Reshaping an antibody against an acyl carrier protein

The starting design was an antibody Fv that sat against a largely helical face of an acyl carrier protein from the Terrabacteria group. Every structure and binding outcome here came from prediction, and nothing was measured.

Target sequence: MSLNNYENPELTELRKIVAFALDIDEELVTNEADFVEDLDLDSLMALEVMVTLEKKYQIKLEEQEIKQINCLSNIYELVKTKQGQNAKAS

Starting design: VH: QVQLQQSGAEVKKPGESLKISCEASGYIFTKSVIGWVRQMPGKGLEWMGIILPASGLTRYSPPFQGQVTITADRSITTAYLEWSSLKASDTAMYYCARIEPRGGAWLYDPWGQGTLVTVSS VL: DIQMTQSPDSLAVSLGERATINCESSQTLFDSDENVNLLAWYQQKPGQPPKLLISWASTRESGVPDRFSGSGSGTSFTLTISSLQAEDVAVYYCQQALPVEATFGQGTRLEIK

The predicted pose of the binder on its target:
Amino acid sequence: MSLNNYENPELTELRKIVAFALDIDEELVTNEADFVEDLDLDSLMALEVMVTLEKKYQIKLEEQEIKQINCLSNIYELVKTKQGQNAKAS
Amino acid sequence: QVQLQQSGAEVKKPGESLKISCEASGYIFTKSVIGWVRQMPGKGLEWMGIILPASGLTRYSPPFQGQVTITADRSITTAYLEWSSLKASDTAMYYCARIEPRGGAWLYDPWGQGTLVTVSS
Amino acid sequence: DIQMTQSPDSLAVSLGERATINCESSQTLFDSDENVNLLAWYQQKPGQPPKLLISWASTRESGVPDRFSGSGSGTSFTLTISSLQAEDVAVYYCQQALPVEATFGQGTRLEIK
Repeated sequence: MSLNNYENPELTELRKIVAFALDIDEELVTNEADFVEDLDLDSLMALEVMVTLEKKYQIKLEEQEIKQINCLSNIYELVKTKQGQNAKAS
Repeated sequence: QVQLQQSGAEVKKPGESLKISCEASGYIFTKSVIGWVRQMPGKGLEWMGIILPASGLTRYSPPFQGQVTITADRSITTAYLEWSSLKASDTAMYYCARIEPRGGAWLYDPWGQGTLVTVSS
Repeated sequence: DIQMTQSPDSLAVSLGERATINCESSQTLFDSDENVNLLAWYQQKPGQPPKLLISWASTRESGVPDRFSGSGSGTSFTLTISSLQAEDVAVYYCQQALPVEATFGQGTRLEIK
């Protein structure tokens, strides 16, 4: 069963990217799944997600922002924020 | 059984290049970290840096940044430490170690047997 | 950068006696999320690679004799060998074990008096 009858295409792509970086099925990466509690995320996995996001979205993530890599929704907001910052700096 | 097998001892001259290896077995290579540690003769352990084999991400201790290159080849589960131009001061024992996050800690276990690099005129 | 300082640099202890090695970090190593101290101890015997001895400041790794114990919290830690044996002659290193970057203490050489 799909996640929804319709989902934001940007969120759908992000889900695939995150699931790939975590090496898990996309279906486990629900919008609010807590990566630590629900998916057993550790600091190594968090770094792999960070690197993947930086490459895919051409953004720079700071060490303190790694703590925001705790669910798909928070990553989505983080990426949107960083993309807005890049647009202003150009 | 988790094992790290390092390449054999090297005797080199200043200015020569060198690439030493650390072959991992007994675990999923891409789900751990490999670290490199230098021990100069009679001295302590110096953290050189790490590689995350899944992504190729590296982090170096500042003294080693730009002085060595850490790489990994996932297809043969091997990490490498490389110098483009050796110096006499590179004479040391070099260890690789598997780093596995456990309960928040990044613990070095096991260690390779070490590769002695001797650089002299 | 977290600095790790061991004391003493070397010590000599008679067989069967207690050996005490201290380690101090420039920052707290207590992790409130895991409720543990991120400090490890390693033993390096002559001619051998280091071996992980103690994790989380006080947990003995498998196969480590009961005479080894770790204690301390925050910034100050101690490795104790309650009854020194001949095979305990080694250099002992503490390590701050936070994610990514590692720092080892300078090492403490333990010898038989």

HC and LC mark the antibody's heavy and light chains, each numbered sequentially. HC Val33, Leu52, Pro101 and Trp106 gathered around target Leu44, while HC Leu57 lay against target Val51 and LC Pro99 against target Ser43. HC Ser55 hydrogen-bonded to target Glu48, and HC Lys31 formed a salt bridge with Asp23 in a target loop.

The first step combined HC R59G and P101V, and the variant was predicted to be a far worse binder than the start. HC Arg59 had only grazed target Met50 and Glu63, while HC Pro101, in CDR-H3, had rested on target Leu44. No reliable pose emerged, and neither swap could be blamed alone.

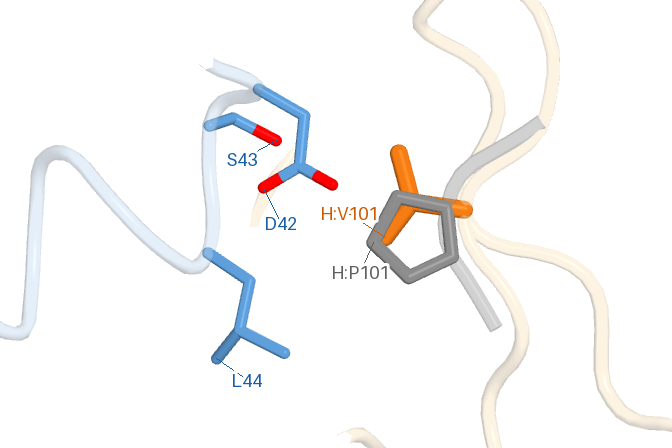
HC P101V laid onto the earlier pose near target Asp42, Ser43 and Leu44, with the old side chain gray, the new one orange and the target blue. Only one of the repeated predictions is pictured each time, with dashes for its possible hydrogen bonds; the text goes by what most predictions agree on, which may be fewer bonds.

Pairing HC S55G with P101R seemed to hurt predicted binding badly, leaving no clear pose. Glycine lacks serine's hydroxyl, a natural partner for target Glu48, and arginine would bring a long, charged chain toward the greasy target Leu44. Either could have contributed.

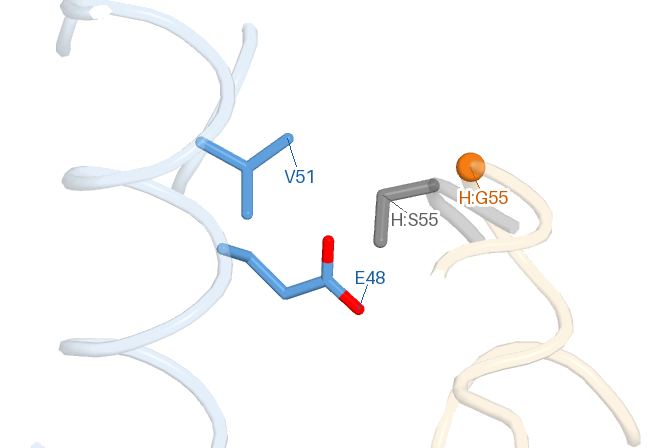
HC S55G laid onto the earlier pose, with target Glu48 and Val51.

Had HC K31Y and L107D gone ahead, the start was expected to remain much the better binder. Tyrosine could not replace the CDR-H1 lysine's salt bridge to target Asp23. HC Leu107 had no steady target contact, but a charge there may have unsettled CDR-H3. The variant's placement was uncertain.

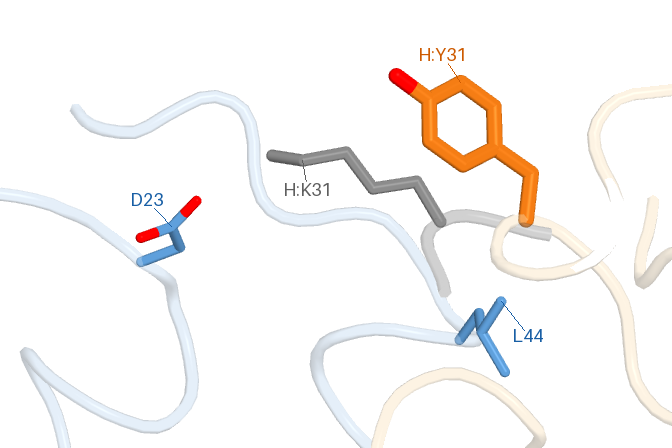
HC K31Y with target Asp23 and Leu44.

The HC P101D variant was modelled as a worse binder than the start, with no dependable pose. This single swap suggested that proline's rigid, nonpolar ring suited the spot beside target Leu44, which also fitted the earlier valine and arginine variants.

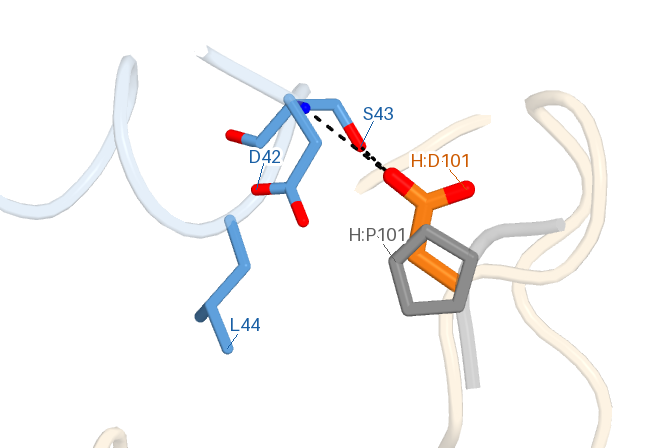
HC P101D with target Asp42, Ser43 and Leu44.

The LC V100I change seemed to do little to predicted binding. In CDR-L3, valine had just brushed target Leu47, and the larger isoleucine settled against it. The added contact brought no clear benefit, so the start remained the best design so far.

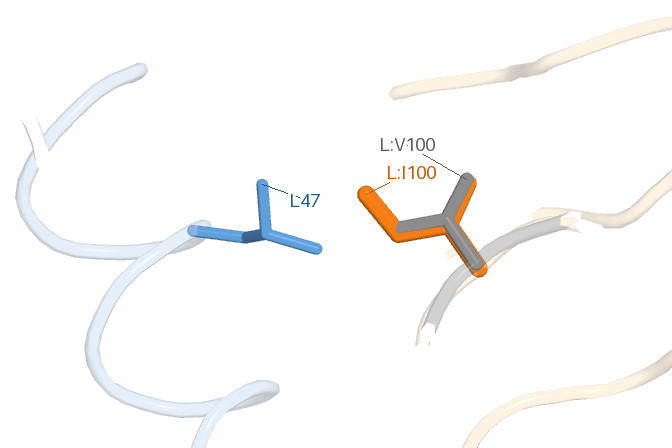
LC V100I with target Leu47.

Against HC S55T, L57P and R59H together, the start was predicted to bind far better. These CDR-H2 swaps altered the hydrogen-bond partner of target Glu48, the leucine on target Val51 and a loosely engaged arginine. Proline may also have distorted the backbone, but there was no trustworthy pose to examine.

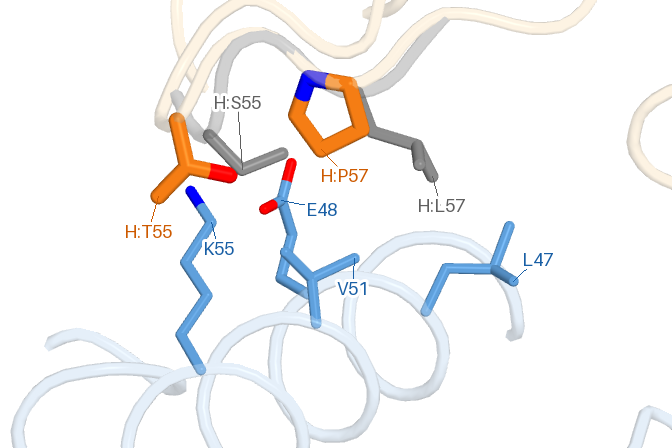
HC S55T and L57P laid onto the earlier pose, with target Leu47, Glu48, Val51 and Lys55.

The HC L52W variant was computed to be a worse binder than the start. This CDR-H2 leucine had nestled against target Leu44, Leu47 and Glu48. With tryptophan the complex could not be placed reliably, perhaps because the ring was too bulky.

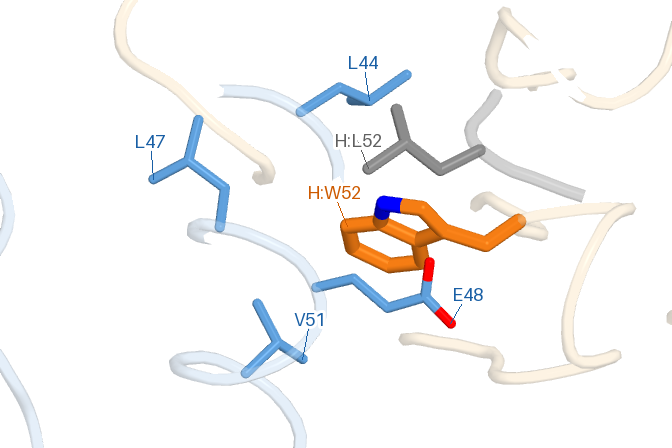
HC L52W with target Leu44, Leu47, Glu48 and Val51.

The HC S32G and S55G changes seemed to hurt greatly in the prediction, and no firm pose appeared. HC Ser32 had skimmed target Leu44, and HC Ser55 had bonded to target Glu48. The glycines may have loosened both loops as well as costing that bond.

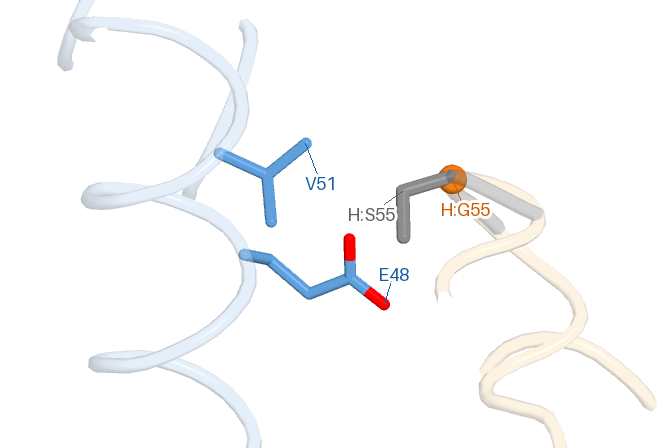
HC S55G overlaid on the earlier pose beside target Glu48 and Val51.

Had HC L52V and W106K been adopted, predicted binding would have fallen far below that of the start. HC Trp106 had covered target Ser43, Leu44 and Leu47 and hydrogen-bonded to the serine. Replacing it with lysine while shortening HC Leu52 plausibly stripped cover from this hydrophobic patch, though the new pose was unresolved.

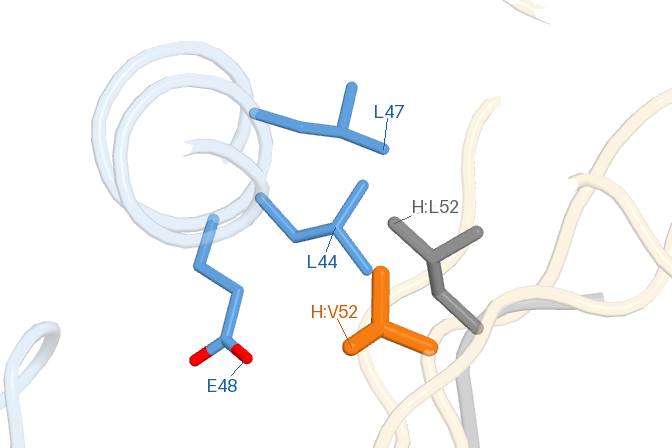
HC L52V with target Leu44, Leu47 and Glu48.

The HC A54K variant was predicted to be a better binder than the start. The CDR-H2 alanine had hardly reached target Glu48. Lysine lay against target Ala21 and Glu48 and hydrogen-bonded to the backbone of target Phe20, so its length probably let it span two helical stretches. The HC Ser55 backbone also gained a bond to target Lys55. This became the best design so far.

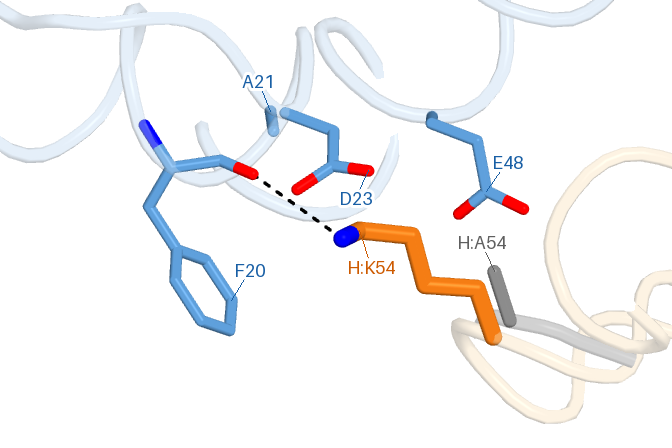
HC A54K with target Phe20, Ala21, Asp23 and Glu48.

Adding HC S32A with LC P99L and V100I seemed to help predicted binding, and all three were kept. The pose shifted. LC Leu99 met target Glu63, where proline had met target Ser43. LC Ile100 pressed against target Leu47 and Glu63, bonding to the latter through its own backbone. HC Ala32, like the serine, only grazed target Leu44.

Elsewhere, the salt bridge to target Asp23 disappeared, and HC Pro53 took up contact with target Leu44 as HC Val33 and Leu52 lost it. HC Leu52 reached target Val51, and the HC Lys54 backbone bonded to target Glu48. No single swap could take the credit.

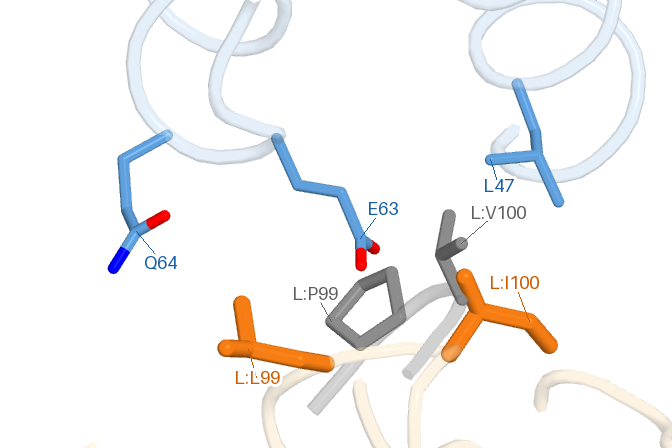
LC V100I and P99L with target Leu47, Glu63 and Gln64, the old binder laid onto the new pose.

With HC K54A and LC I100V, the best design so far was expected to be roughly matched. Alanine gave up the lysine's contacts with target Phe20, Ala21 and Glu48, while valine kept those of isoleucine. New LC hydrogen bonds to target Glu63, Gln64 and Lys67 may have compensated. Neither reversal was carried forward.

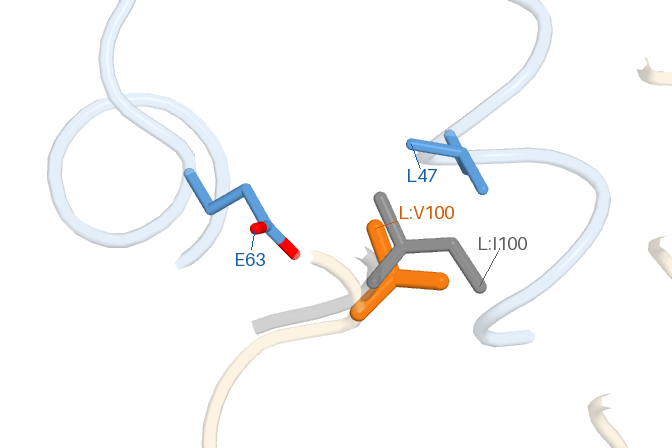
LC I100V with target Leu47 and Glu63.

The variant carrying HC T58S and LC L98V was modelled as a better binder, and it became the best design so far. HC Ser58 kept the threonine's backbone bond to target Lys55. LC Leu98 had brushed target Glu63, Gln64 and Lys67, and valine brushed only Gln64. HC Arg59 gained packing against target Val51, while HC Trp106 lost it against target Leu47. These contacts did not clearly explain the gain.

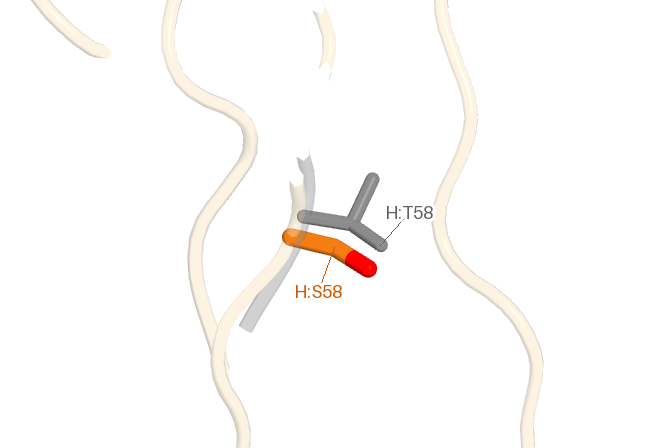
HC T58S, with no target residue close enough to draw.

Combining HC R59Y with LC L99R and I100Y seemed to hurt predicted binding severely. By now HC Arg59 lay across target Met50 and Val51, formed a salt bridge with target Glu54 and bonded to the backbone of target Leu61. Tyrosine merely skimmed target Lys60. LC Arg99 traded packing on target Glu63 and Gln64 for a salt bridge to Glu63, but sat near the positive target Lys60. LC Tyr100 touched target Leu47 and Met50 but lost the backbone bond to Glu63. Any of these could have mattered.

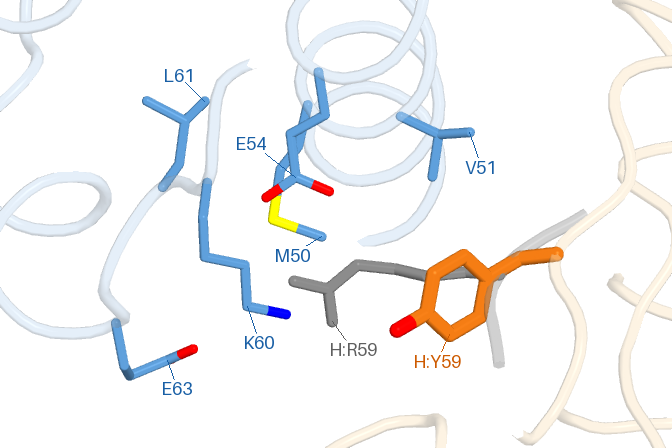
HC R59Y with target Met50, Val51, Glu54, Lys60, Leu61 and Glu63.

Had HC L52R and P53I gone ahead, the best design so far was expected to stay far superior. Arginine formed a salt bridge with target Glu48 and bonded to the backbone of target Leu44, but abandoned the leucine's packing on target Leu47 and Val51. Isoleucine lost the proline's contact with target Leu44, and HC Lys54 left target Phe20 and Ala21. The new bonds, and fresh packing by HC Ile50, Pro101 and Trp106, apparently could not make up the difference.

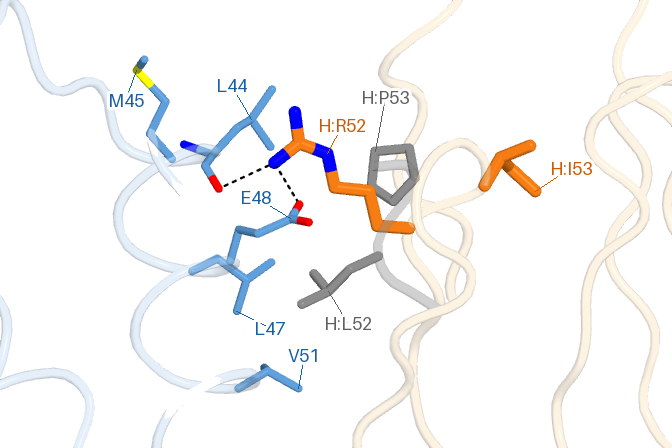
HC L52R and P53I with target Leu44, Met45, Leu47, Glu48 and Val51.

The best design overall carried HC S32A, A54K and T58S with LC L98V, P99L and V100I. It was predicted to bind far better than the start, through a confidently modelled interface.

Final design: VH: QVQLQQSGAEVKKPGESLKISCEASGYIFTKAVIGWVRQMPGKGLEWMGIILPKSGLSRYSPPFQGQVTITADRSITTAYLEWSSLKASDTAMYYCARIEPRGGAWLYDPWGQGTLVTVSS VL: DIQMTQSPDSLAVSLGERATINCESSQTLFDSDENVNLLAWYQQKPGQPPKLLISWASTRESGVPDRFSGSGSGTSFTLTISSLQAEDVAVYYCQQAVLIEATFGQGTRLEIK

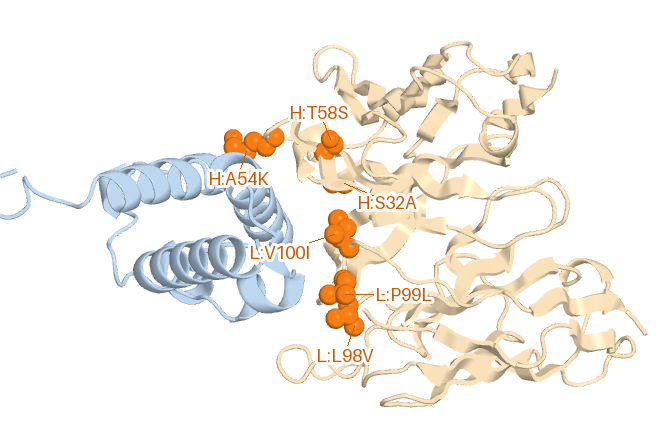
The whole final complex, with the target pale blue, the binder pale orange and side chains that differ from the start as orange spheres.

So what did this target want? The predictions favored nonpolar side chains of moderate size, HC Leu52, Pro53 and Leu57, along the helical patch of target Leu44, Leu47 and Val51, with HC Trp106 beside target Ser43. Around that patch they favored polar partners: HC Ser55 for target Glu48, HC Arg59 for target Glu54, and the HC Ser58 backbone for target Lys55. HC Lys54 helped in the original pose but looked dispensable later. In CDR-L3, the favored designs set aliphatic side chains at LC positions 99 and 100 and offered backbone hydrogen bonds to target Glu63.

The predictions disfavored tryptophan at HC position 52 and aspartate in place of HC Pro101. On the weaker evidence of combined swaps, they also argued against adding glycines to the loops or trading hydrophobic packing for charge, even when a salt bridge came with it.